Edits to a minibinder against Streptomyces hemopexin

The target was hemopexin from Streptomyces, possibly a single domain of the protein. Its site consisted largely of strands, along with helical and loop residues.

Target sequence: MATELQESFYRRIDAVLRSRDEGNIAWFFKDSQYVRYNVPDGKLVLGPKSIEGNWADLPDSFHRGIDAVAPHASNRNKVYLFKDDQYVRYDLDADRADSGYPLPIKGNWSLFN

Starting sequence of the 75-residue binder: MSEKLRKILRAARNQAKDFSVLGARKVEITPDSDTSARVRLEINLNGRLVLVEFKVMYDPDGEPSPIQLKAEEIR

Here is the predicted structure of the unmutated complex.
Amino acid sequence: MATELQESFYRRIDAVLRSRDEGNIAWFFKDSQYVRYNVPDGKLVLGPKSIEGNWADLPDSFHRGIDAVAPHASNRNKVYLFKDDQYVRYDLDADRADSGYPLPIKGNWSLFN
Amino acid sequence: MSEKLRKILRAARNQAKDFSVLGARKVEITPDSDTSARVRLEINLNGRLVLVEFKVMYDPDGEPSPIQLKAEEIR
Repeated sequence: MATELQESFYRRIDAVLRSRDEGNIAWFFKDSQYVRYNVPDGKLVLGPKSIEGNWADLPDSFHRGIDAVAPHASNRNKVYLFKDDQYVRYDLDADRADSGYPLPIKGNWSLFN
Repeated sequence: MSEKLRKILRAARNQAKDFSVLGARKVEITPDSDTSARVRLEINLNGRLVLVEFKVMYDPDGEPSPIQLKAEEIR
């Protein structure tokens, strides 16, 4: 079992999301894969695994890679995933994308002008 | 400075502090507009230095949100 972060991840990680339930844990996304990484231990606790099949109900384009992520401001179980011109709200507890997604980024982010 | 930008910059500083568990340092926060800012910082992953960038902007509910854009090893 591999417990070390692969060389390719060090060179570039597409998105980093800190776990809000497990303060020592982060998700790293790269290409079509993700890992769960334990920061103080310096090792993987999960992956590399394919996004497809493990992040349920994402649109097909998101399976090929994630451009960015963001935590939800008030719900610790929700995160936003971004790909191209769209975003998805993902429920970490239900382990699936919320219904009604994807939505266009334009017109929904930075509305507070 | 507008109140919209003040909230953005506060969220940027808070997100940088949250990355302290990853050894964040050399934090640089740069406003992009009245409603957005960029944050760049360095983290240490197993002795390797990684530059992390995120953009803070308002989410669909009107709350400042830090969007992680990318991370790349430096040196």

All structures and all reported effects on binding came from computation, not experiment. Each variant was made from, and compared with, the best design so far, called the baseline. Residues belong to the binder unless identified as the target's.

1. Ala71Gln altered a fourth-strand residue whose backbone was hydrogen-bonded to that of target Ile13. This variant was predicted to bind more loosely than the baseline. Gln71 lay against target Ile13 and Val16 but lost the backbone bond, suggesting that the larger side chain disturbed the strand pairing.

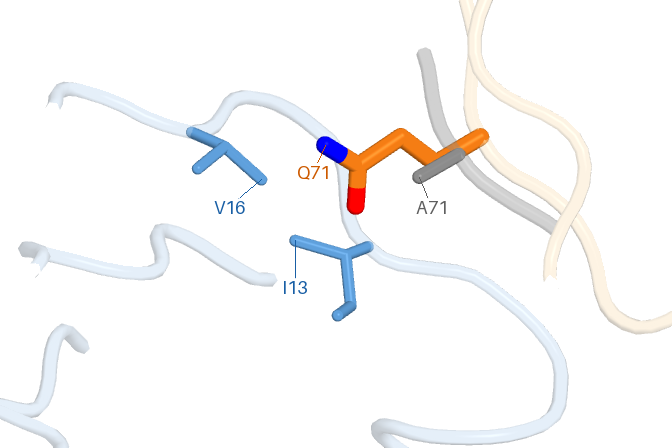
Ala71Gln beside target Ile13 and Val16, with the old side chain gray, the new one orange and target residues blue. Here and below, any dashes link polar atoms that lie close in one sampled model; the text goes by what most predictions agree on, which may be fewer bonds.

2. Gln68Lys changed a residue of the same strand that touched target Ala15, Val16 and Val69 and paired with the backbone of target Val69. Its predicted binding underperformed the baseline. Lys68 only grazed the target and lost the pairing, perhaps because a long, charged side chain fitted poorly among these nonpolar residues.

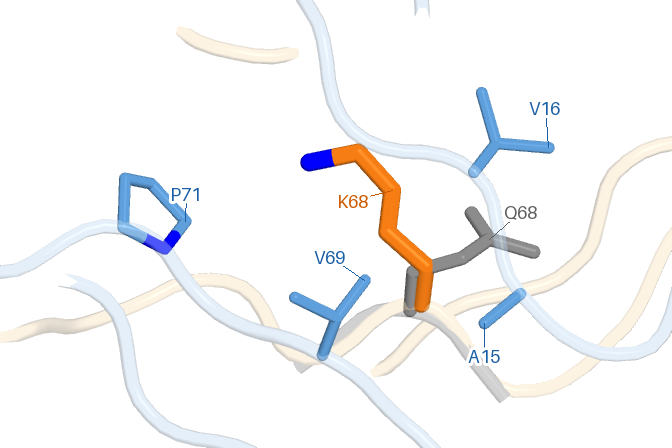
Gln68Lys with target Ala15, Val16, Val69 and Pro71.

3. Pro60Leu replaced a loop proline resting against target Tyr87, Asn108 and Trp109. When it was introduced, predicted binding declined sharply. Leu60 retained only target Asn108, and Tyr58 lost its backbone bond to target Ser110. The rigid proline ring probably both fitted the aromatic surface and held the neighboring backbone in place.

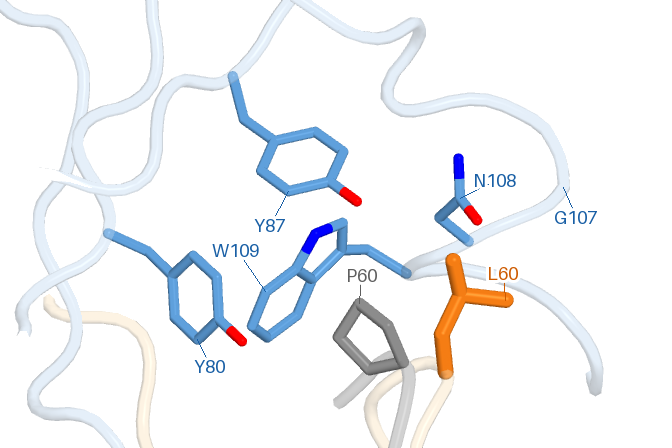
Pro60Leu with target Tyr87, Asn108 and Trp109.

4. Gln15Glu introduced a charge in the first helix, where glutamine had no persistent target contact. According to the prediction, this variant bound better than the baseline. Glu15 formed a salt bridge with target Arg18, which plausibly outweighed the loss of hydrogen bonds from Asp18 and Asn46. The edit was carried forward.

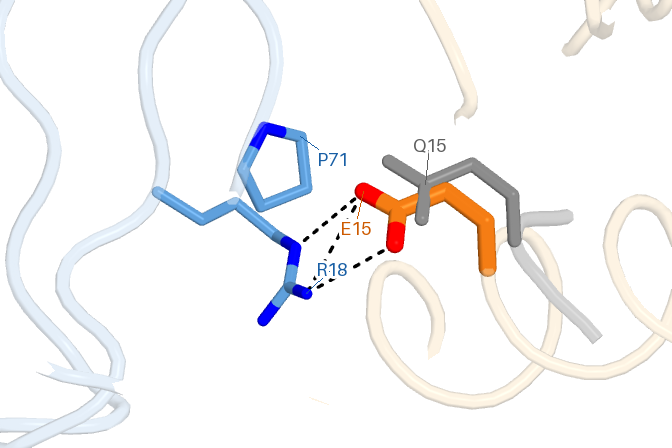
Gln15Glu with target Arg18 and Pro71.

5. Asp18Gln neutralized a first-helix residue that lay against target Arg18 and now formed a salt bridge with it. The variant was predicted to bind much like the baseline and was not retained. Gln18 kept the contact without the salt bridge, possibly because Glu15 already offered the arginine an adequate counter-charge.

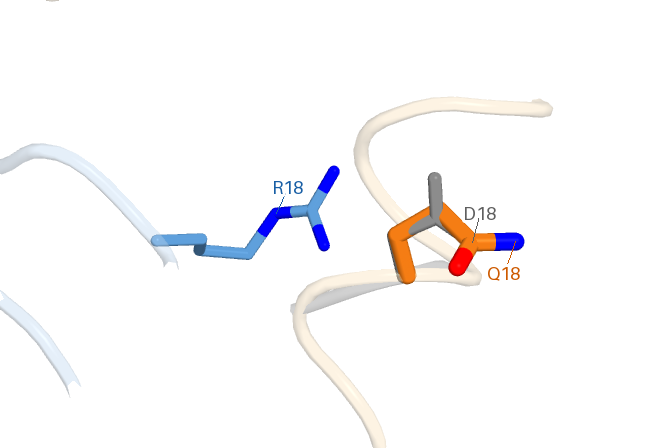
Asp18Gln with target Arg18.

6. Leu69Ile changed a fourth-strand residue in marginal contact with target Asp14, Asp67 and Ala68. Its predicted binding outperformed the baseline, and the edit was kept. Ile69 was equally peripheral, so its own contacts did not explain the gain. Ala71 now lay against target Ile13 and Glu73 against target Arg11; the preference of β-branched residues for strands may have helped seat this segment.

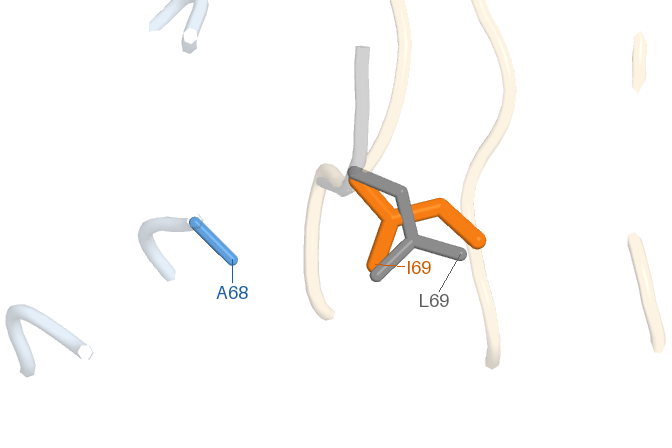
Leu69Ile with target Ala68.

7. Asp59Tyr enlarged a third-strand residue that touched target Trp109. With this edit, computed binding declined steeply. Tyr59 reached target Ala70, Pro71, His72, Tyr80 and Trp109 and hydrogen-bonded to the backbone of target Pro71. However, Phe19 lost target Val16, and Leu45 and Asn46 lost target Tyr10, suggesting that the ring was accommodated at the expense of distant contacts.

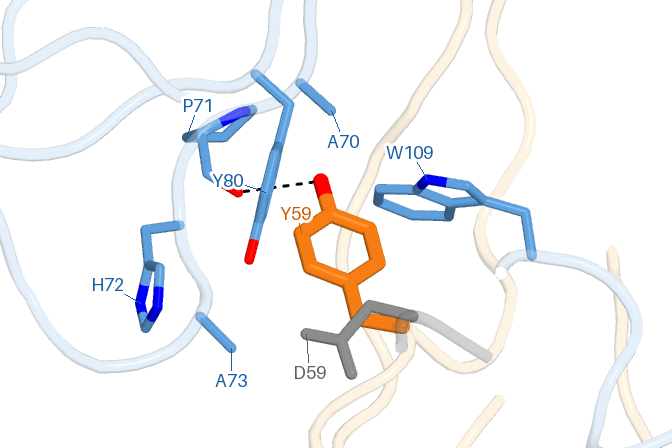
Asp59Tyr with target Ala70, Pro71, His72, Tyr80 and Trp109.

8. Gln68Ser shortened a residue that touched target Ala15 and Val16 and hydrogen-bonded to the backbones of target Val16 and Val69. According to the prediction, it bound no differently from the baseline, which stayed in place. Unlike lysine, serine preserved these bonds, so they appeared to matter more than the reach of glutamine.

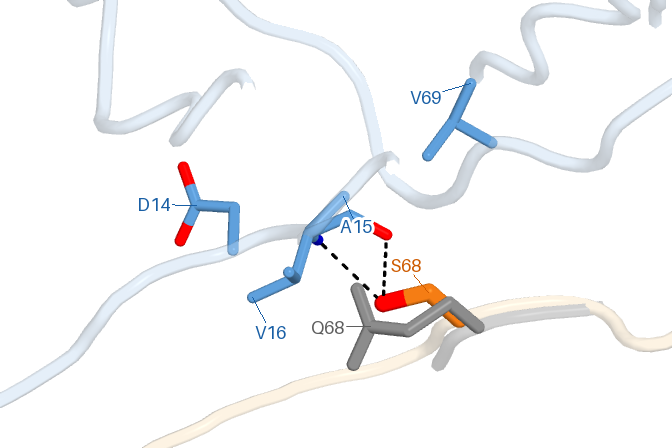
Gln68Ser with target Ala15, Val16 and Val69.

9. Lys70Gly removed a fourth-strand side chain that had no lasting target contact. The variant was expected to bind about as tightly as the baseline and was set aside. Gly70 paired with the backbone of target Asp14, but Ala71 lost its packing against target Ile13, and the two changes may have cancelled.

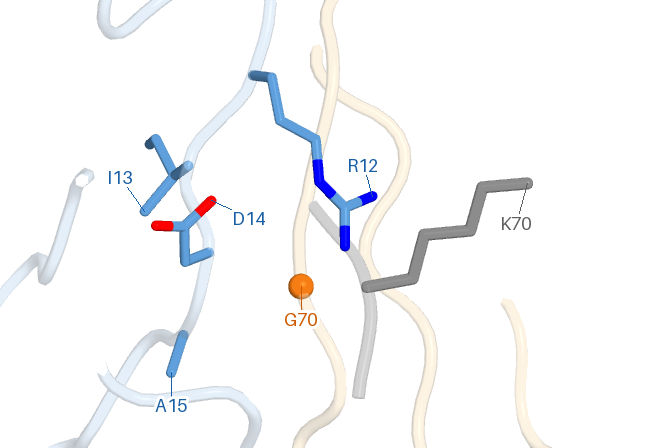
Lys70Gly with target Arg12, Ile13, Asp14 and Ala15.

10. Ala71Gly deleted the methyl group of an alanine that now both touched target Ile13 and paired with its backbone. Its predicted binding fell short of the baseline. Gly71 kept the backbone bond but not the packing, so the methyl group probably contributed in this setting.

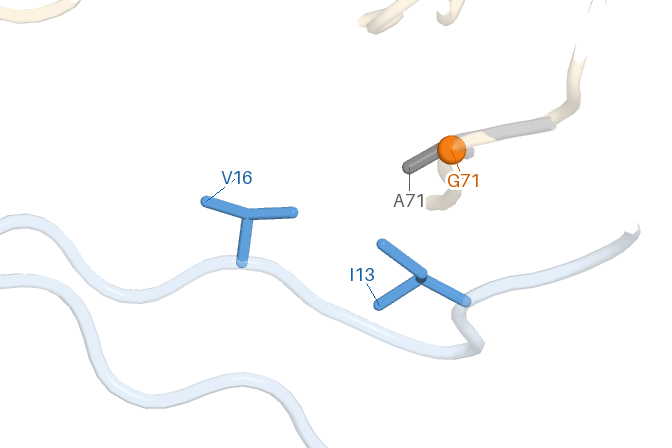
Ala71Gly with target Ile13 and Val16.

11. Phe19Arg replaced a first-helix ring that lay against target Val16 and Arg18. On its introduction, predicted binding dropped sharply. Arg19 scarcely reached target Arg18, and Glu15, Asp18 and Leu22 all lost their interactions with that residue. Loss of the ring and repulsion between the arginines likely disrupted the whole cluster.

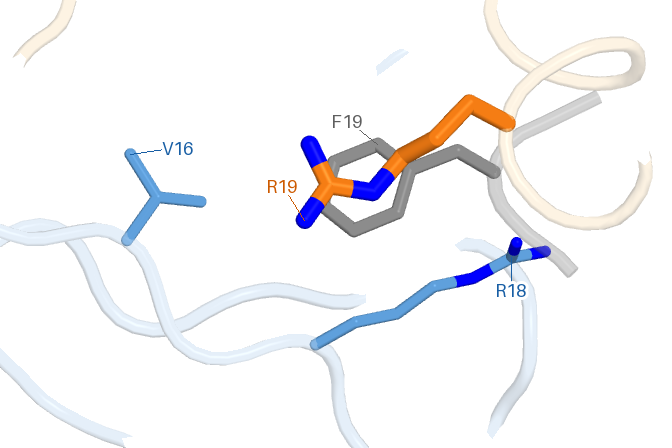
Phe19Arg with target Val16 and Arg18.

12. Glu15Asn+Arg48Ile+Ala71Leu altered the salt-bridge partner of target Arg18, a third-strand arginine that bridged to target Glu7 and touched target Tyr10, and the alanine paired with target Ile13. According to the prediction, this variant bound far worse than the baseline. Both salt bridges disappeared, although Ile48 still met target Tyr10. Leu71 touched target Ile13, Ala15 and Val16 but, like Gln71, lost the backbone bond. Any of these losses could have contributed.

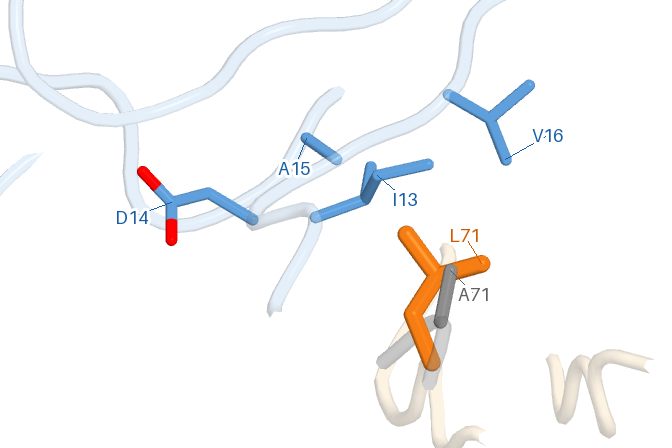
Ala71Leu with target Ile13, Ala15 and Val16.

13. Phe19Tyr+Ile67Val+Lys70Gly changed the ring against target Val16 and Arg18, a fourth-strand isoleucine against target Ala70, Phe82 and Trp109, and the lysine without steady contacts. The variant was predicted to bind more tightly, and all three edits were carried forward. Tyr19 kept target Arg18, and Val67 kept the isoleucine's partners. Gly70 paired with target Asp14 and the Ile69 backbone bonded to target Arg12, while Ala71 lost its packing against target Ile13. Extended strand pairing may have helped, but Lys70Gly alone had been neutral, and no single edit could be credited.

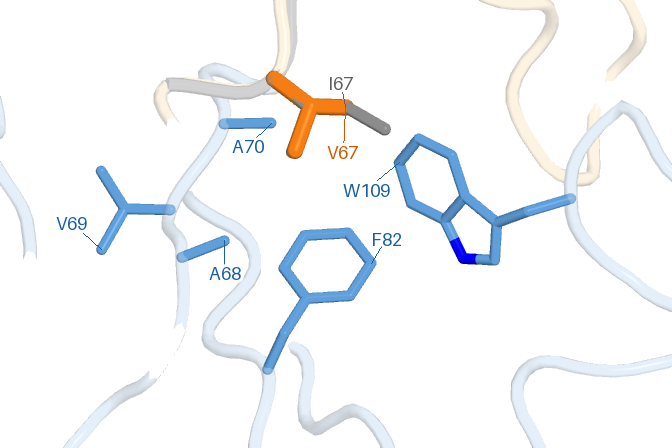
Ile67Val with target Ala70, Phe82 and Trp109.

14. Thr35Glu altered a loop residue with no stable target contact. Its predicted binding paralleled the baseline, and it was not kept. Glu35 only brushed target Ser110, consistent with a position at the margin of the interface, although Lys55 and Met57 gained contact with target Leu111.

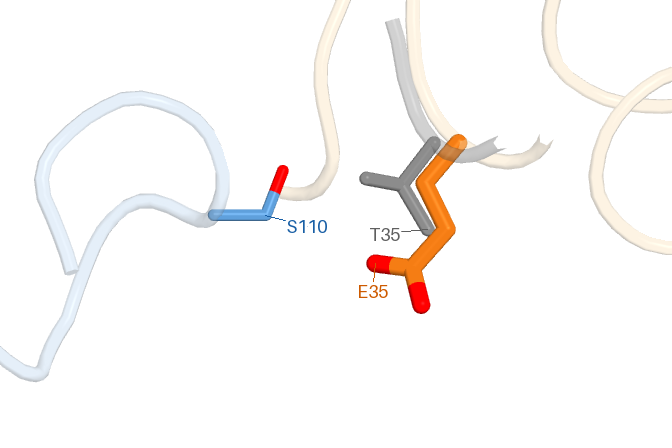
Thr35Glu with target Ser110.

15. Gln68Ser was tested on the updated baseline, where glutamine touched target Val16 and bonded to the backbones of target Val16 and Val69. Computed binding held steady, and glutamine was retained. Ser68 reproduced all these interactions, again suggesting that a small polar residue sufficed.

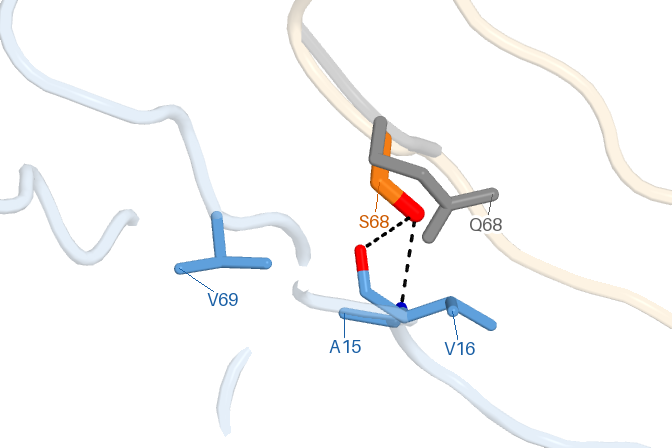
Gln68Ser with target Ala15, Val16 and Val69.

16. Glu15Tyr+Leu22Met+Glu72Arg replaced the glutamate bridging to target Arg18, a first-helix leucine against target Arg18, Asn24 and Val39, and a fourth-strand glutamate bridging to target Arg12. According to the prediction, the variant bound worse than the baseline. Tyr15 made no steady contact, Met22 retained only target Val39, and Arg72 hardly met the target. The salt bridge from Asp18 also vanished. Lost charge pairing with both target arginines was a plausible cause, though this variant could not separate the edits.

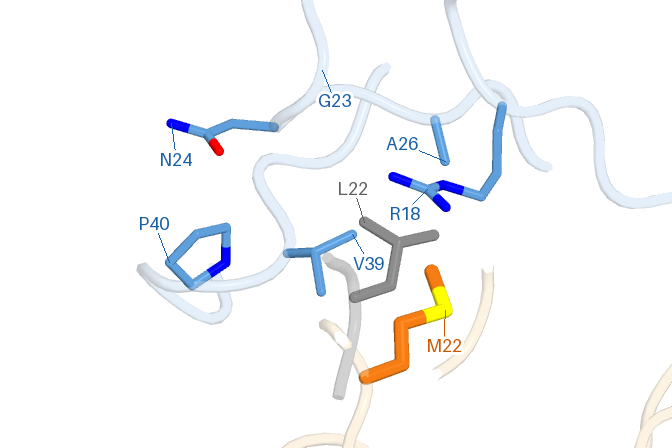
Leu22Met with target Arg18, Asn24 and Val39.

17. Arg48Phe+Asp59Val+Ala71Gln changed the arginine against target Glu7 and Tyr10, the aspartate against target Trp109, and the alanine paired with target Ile13. This variant was predicted to bind far more loosely. The new residues kept those neighbors, but the salt bridge to target Glu7 and the backbone bond to target Ile13 were gone. The binder also shifted on the target, and Tyr58 lost its bond to target Ser110. Ala71Gln, unfavorable alone on an earlier baseline, probably shared responsibility.

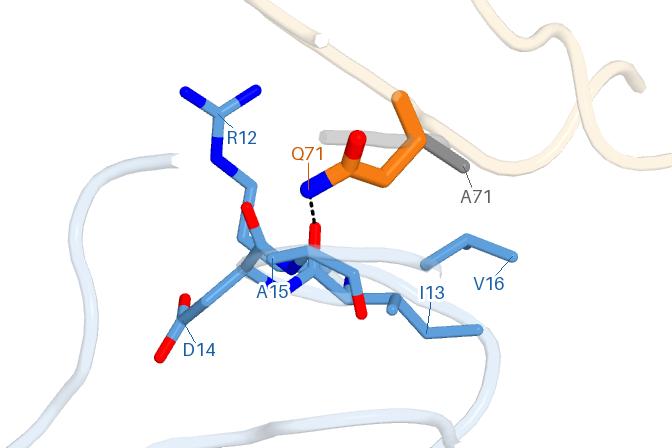
Ala71Gln with target Arg12 through Val16.

18. Glu15Tyr, now alone, replaced the glutamate bridging to target Arg18. Its predicted binding underperformed the baseline. Tyr15 found no steady partner, and Asp18 exchanged its salt bridge with target Arg18 for a backbone hydrogen bond. This supported a role for the negative charge at position 15 and suggested that this edit could account for much of the decline in variant 16.

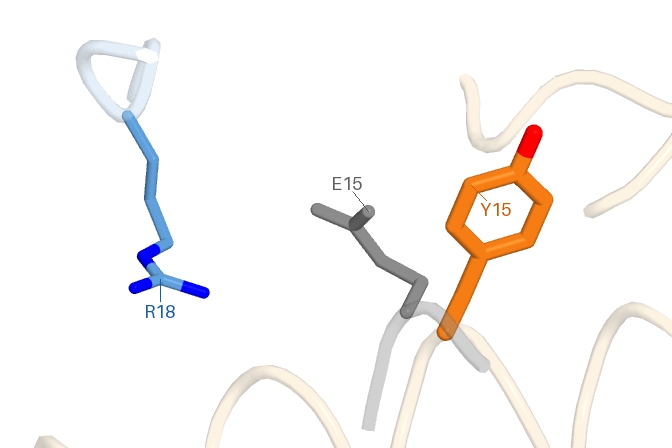
Glu15Tyr with target Arg18.

19. Ala71Gly was revisited on a baseline in which the alanine paired with target Ile13 without packing against it. Predicted binding held steady, and the edit was not adopted. Gly71 kept the pairing and added a backbone bond to target Arg12, while Glu72 lost its salt bridge to that residue. In contrast to variant 10, there was no methyl contact to lose, which may explain the tolerance.

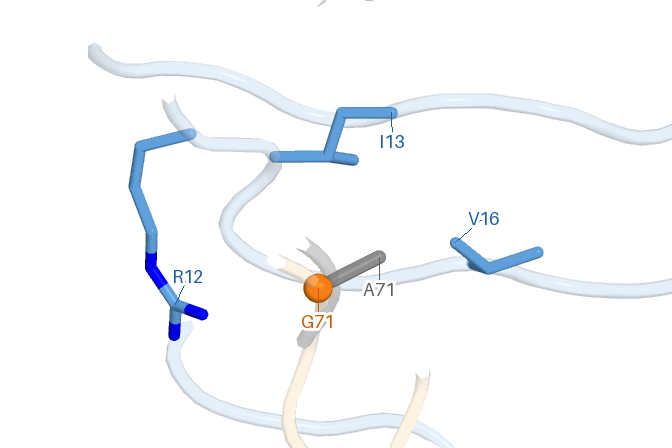
Ala71Gly with target Arg12, Ile13 and Val16.

The best design overall was variant 13, carrying Gln15Glu+Phe19Tyr+Ile67Val+Leu69Ile+Lys70Gly relative to the start. Its interface was modelled with confidence, and it was predicted to bind far better than the starting design.

Final sequence: MSEKLRKILRAARNEAKDYSVLGARKVEITPDSDTSARVRLEINLNGRLVLVEFKVMYDPDGEPSPVQIGAEEIR

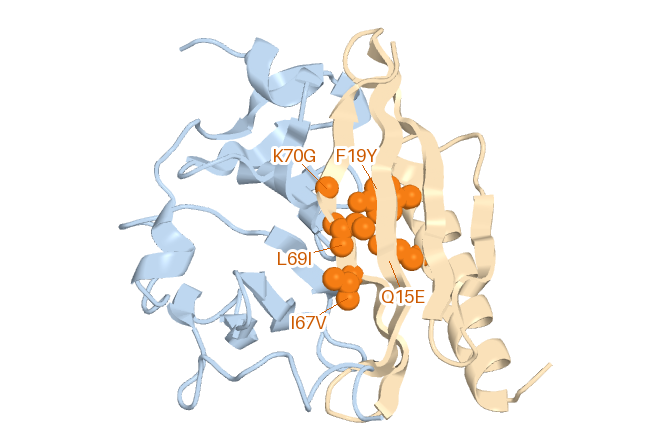
The whole final complex, with the target pale blue, the binder pale orange and side chains that differ from the start as orange spheres.

Overall, the predictions favored a fourth strand hydrogen-bonded through its backbone to target Tyr10, Ile13, Asp14 and Val69. They preferred glutamine or serine to lysine at position 68, isoleucine to leucine at 69, and a small residue at 71, where alanine was the safest choice and larger side chains broke the pairing. Around target Arg18, they favored glutamate at 15 and an aromatic ring rather than arginine at 19; the charge at 18 was dispensable. At the surface around target Trp109, they favored proline at 60, accepted valine or isoleucine at 67, and disfavored tyrosine at 59. The best design also paired Arg48 with target Glu7 and Glu72 with target Arg12, and placed Leu22 against target Arg18 and Val39, although none of these binder residues was edited alone. Bulky replacements that gained local contacts while disturbing backbone bonds or distant packing were the changes to avoid.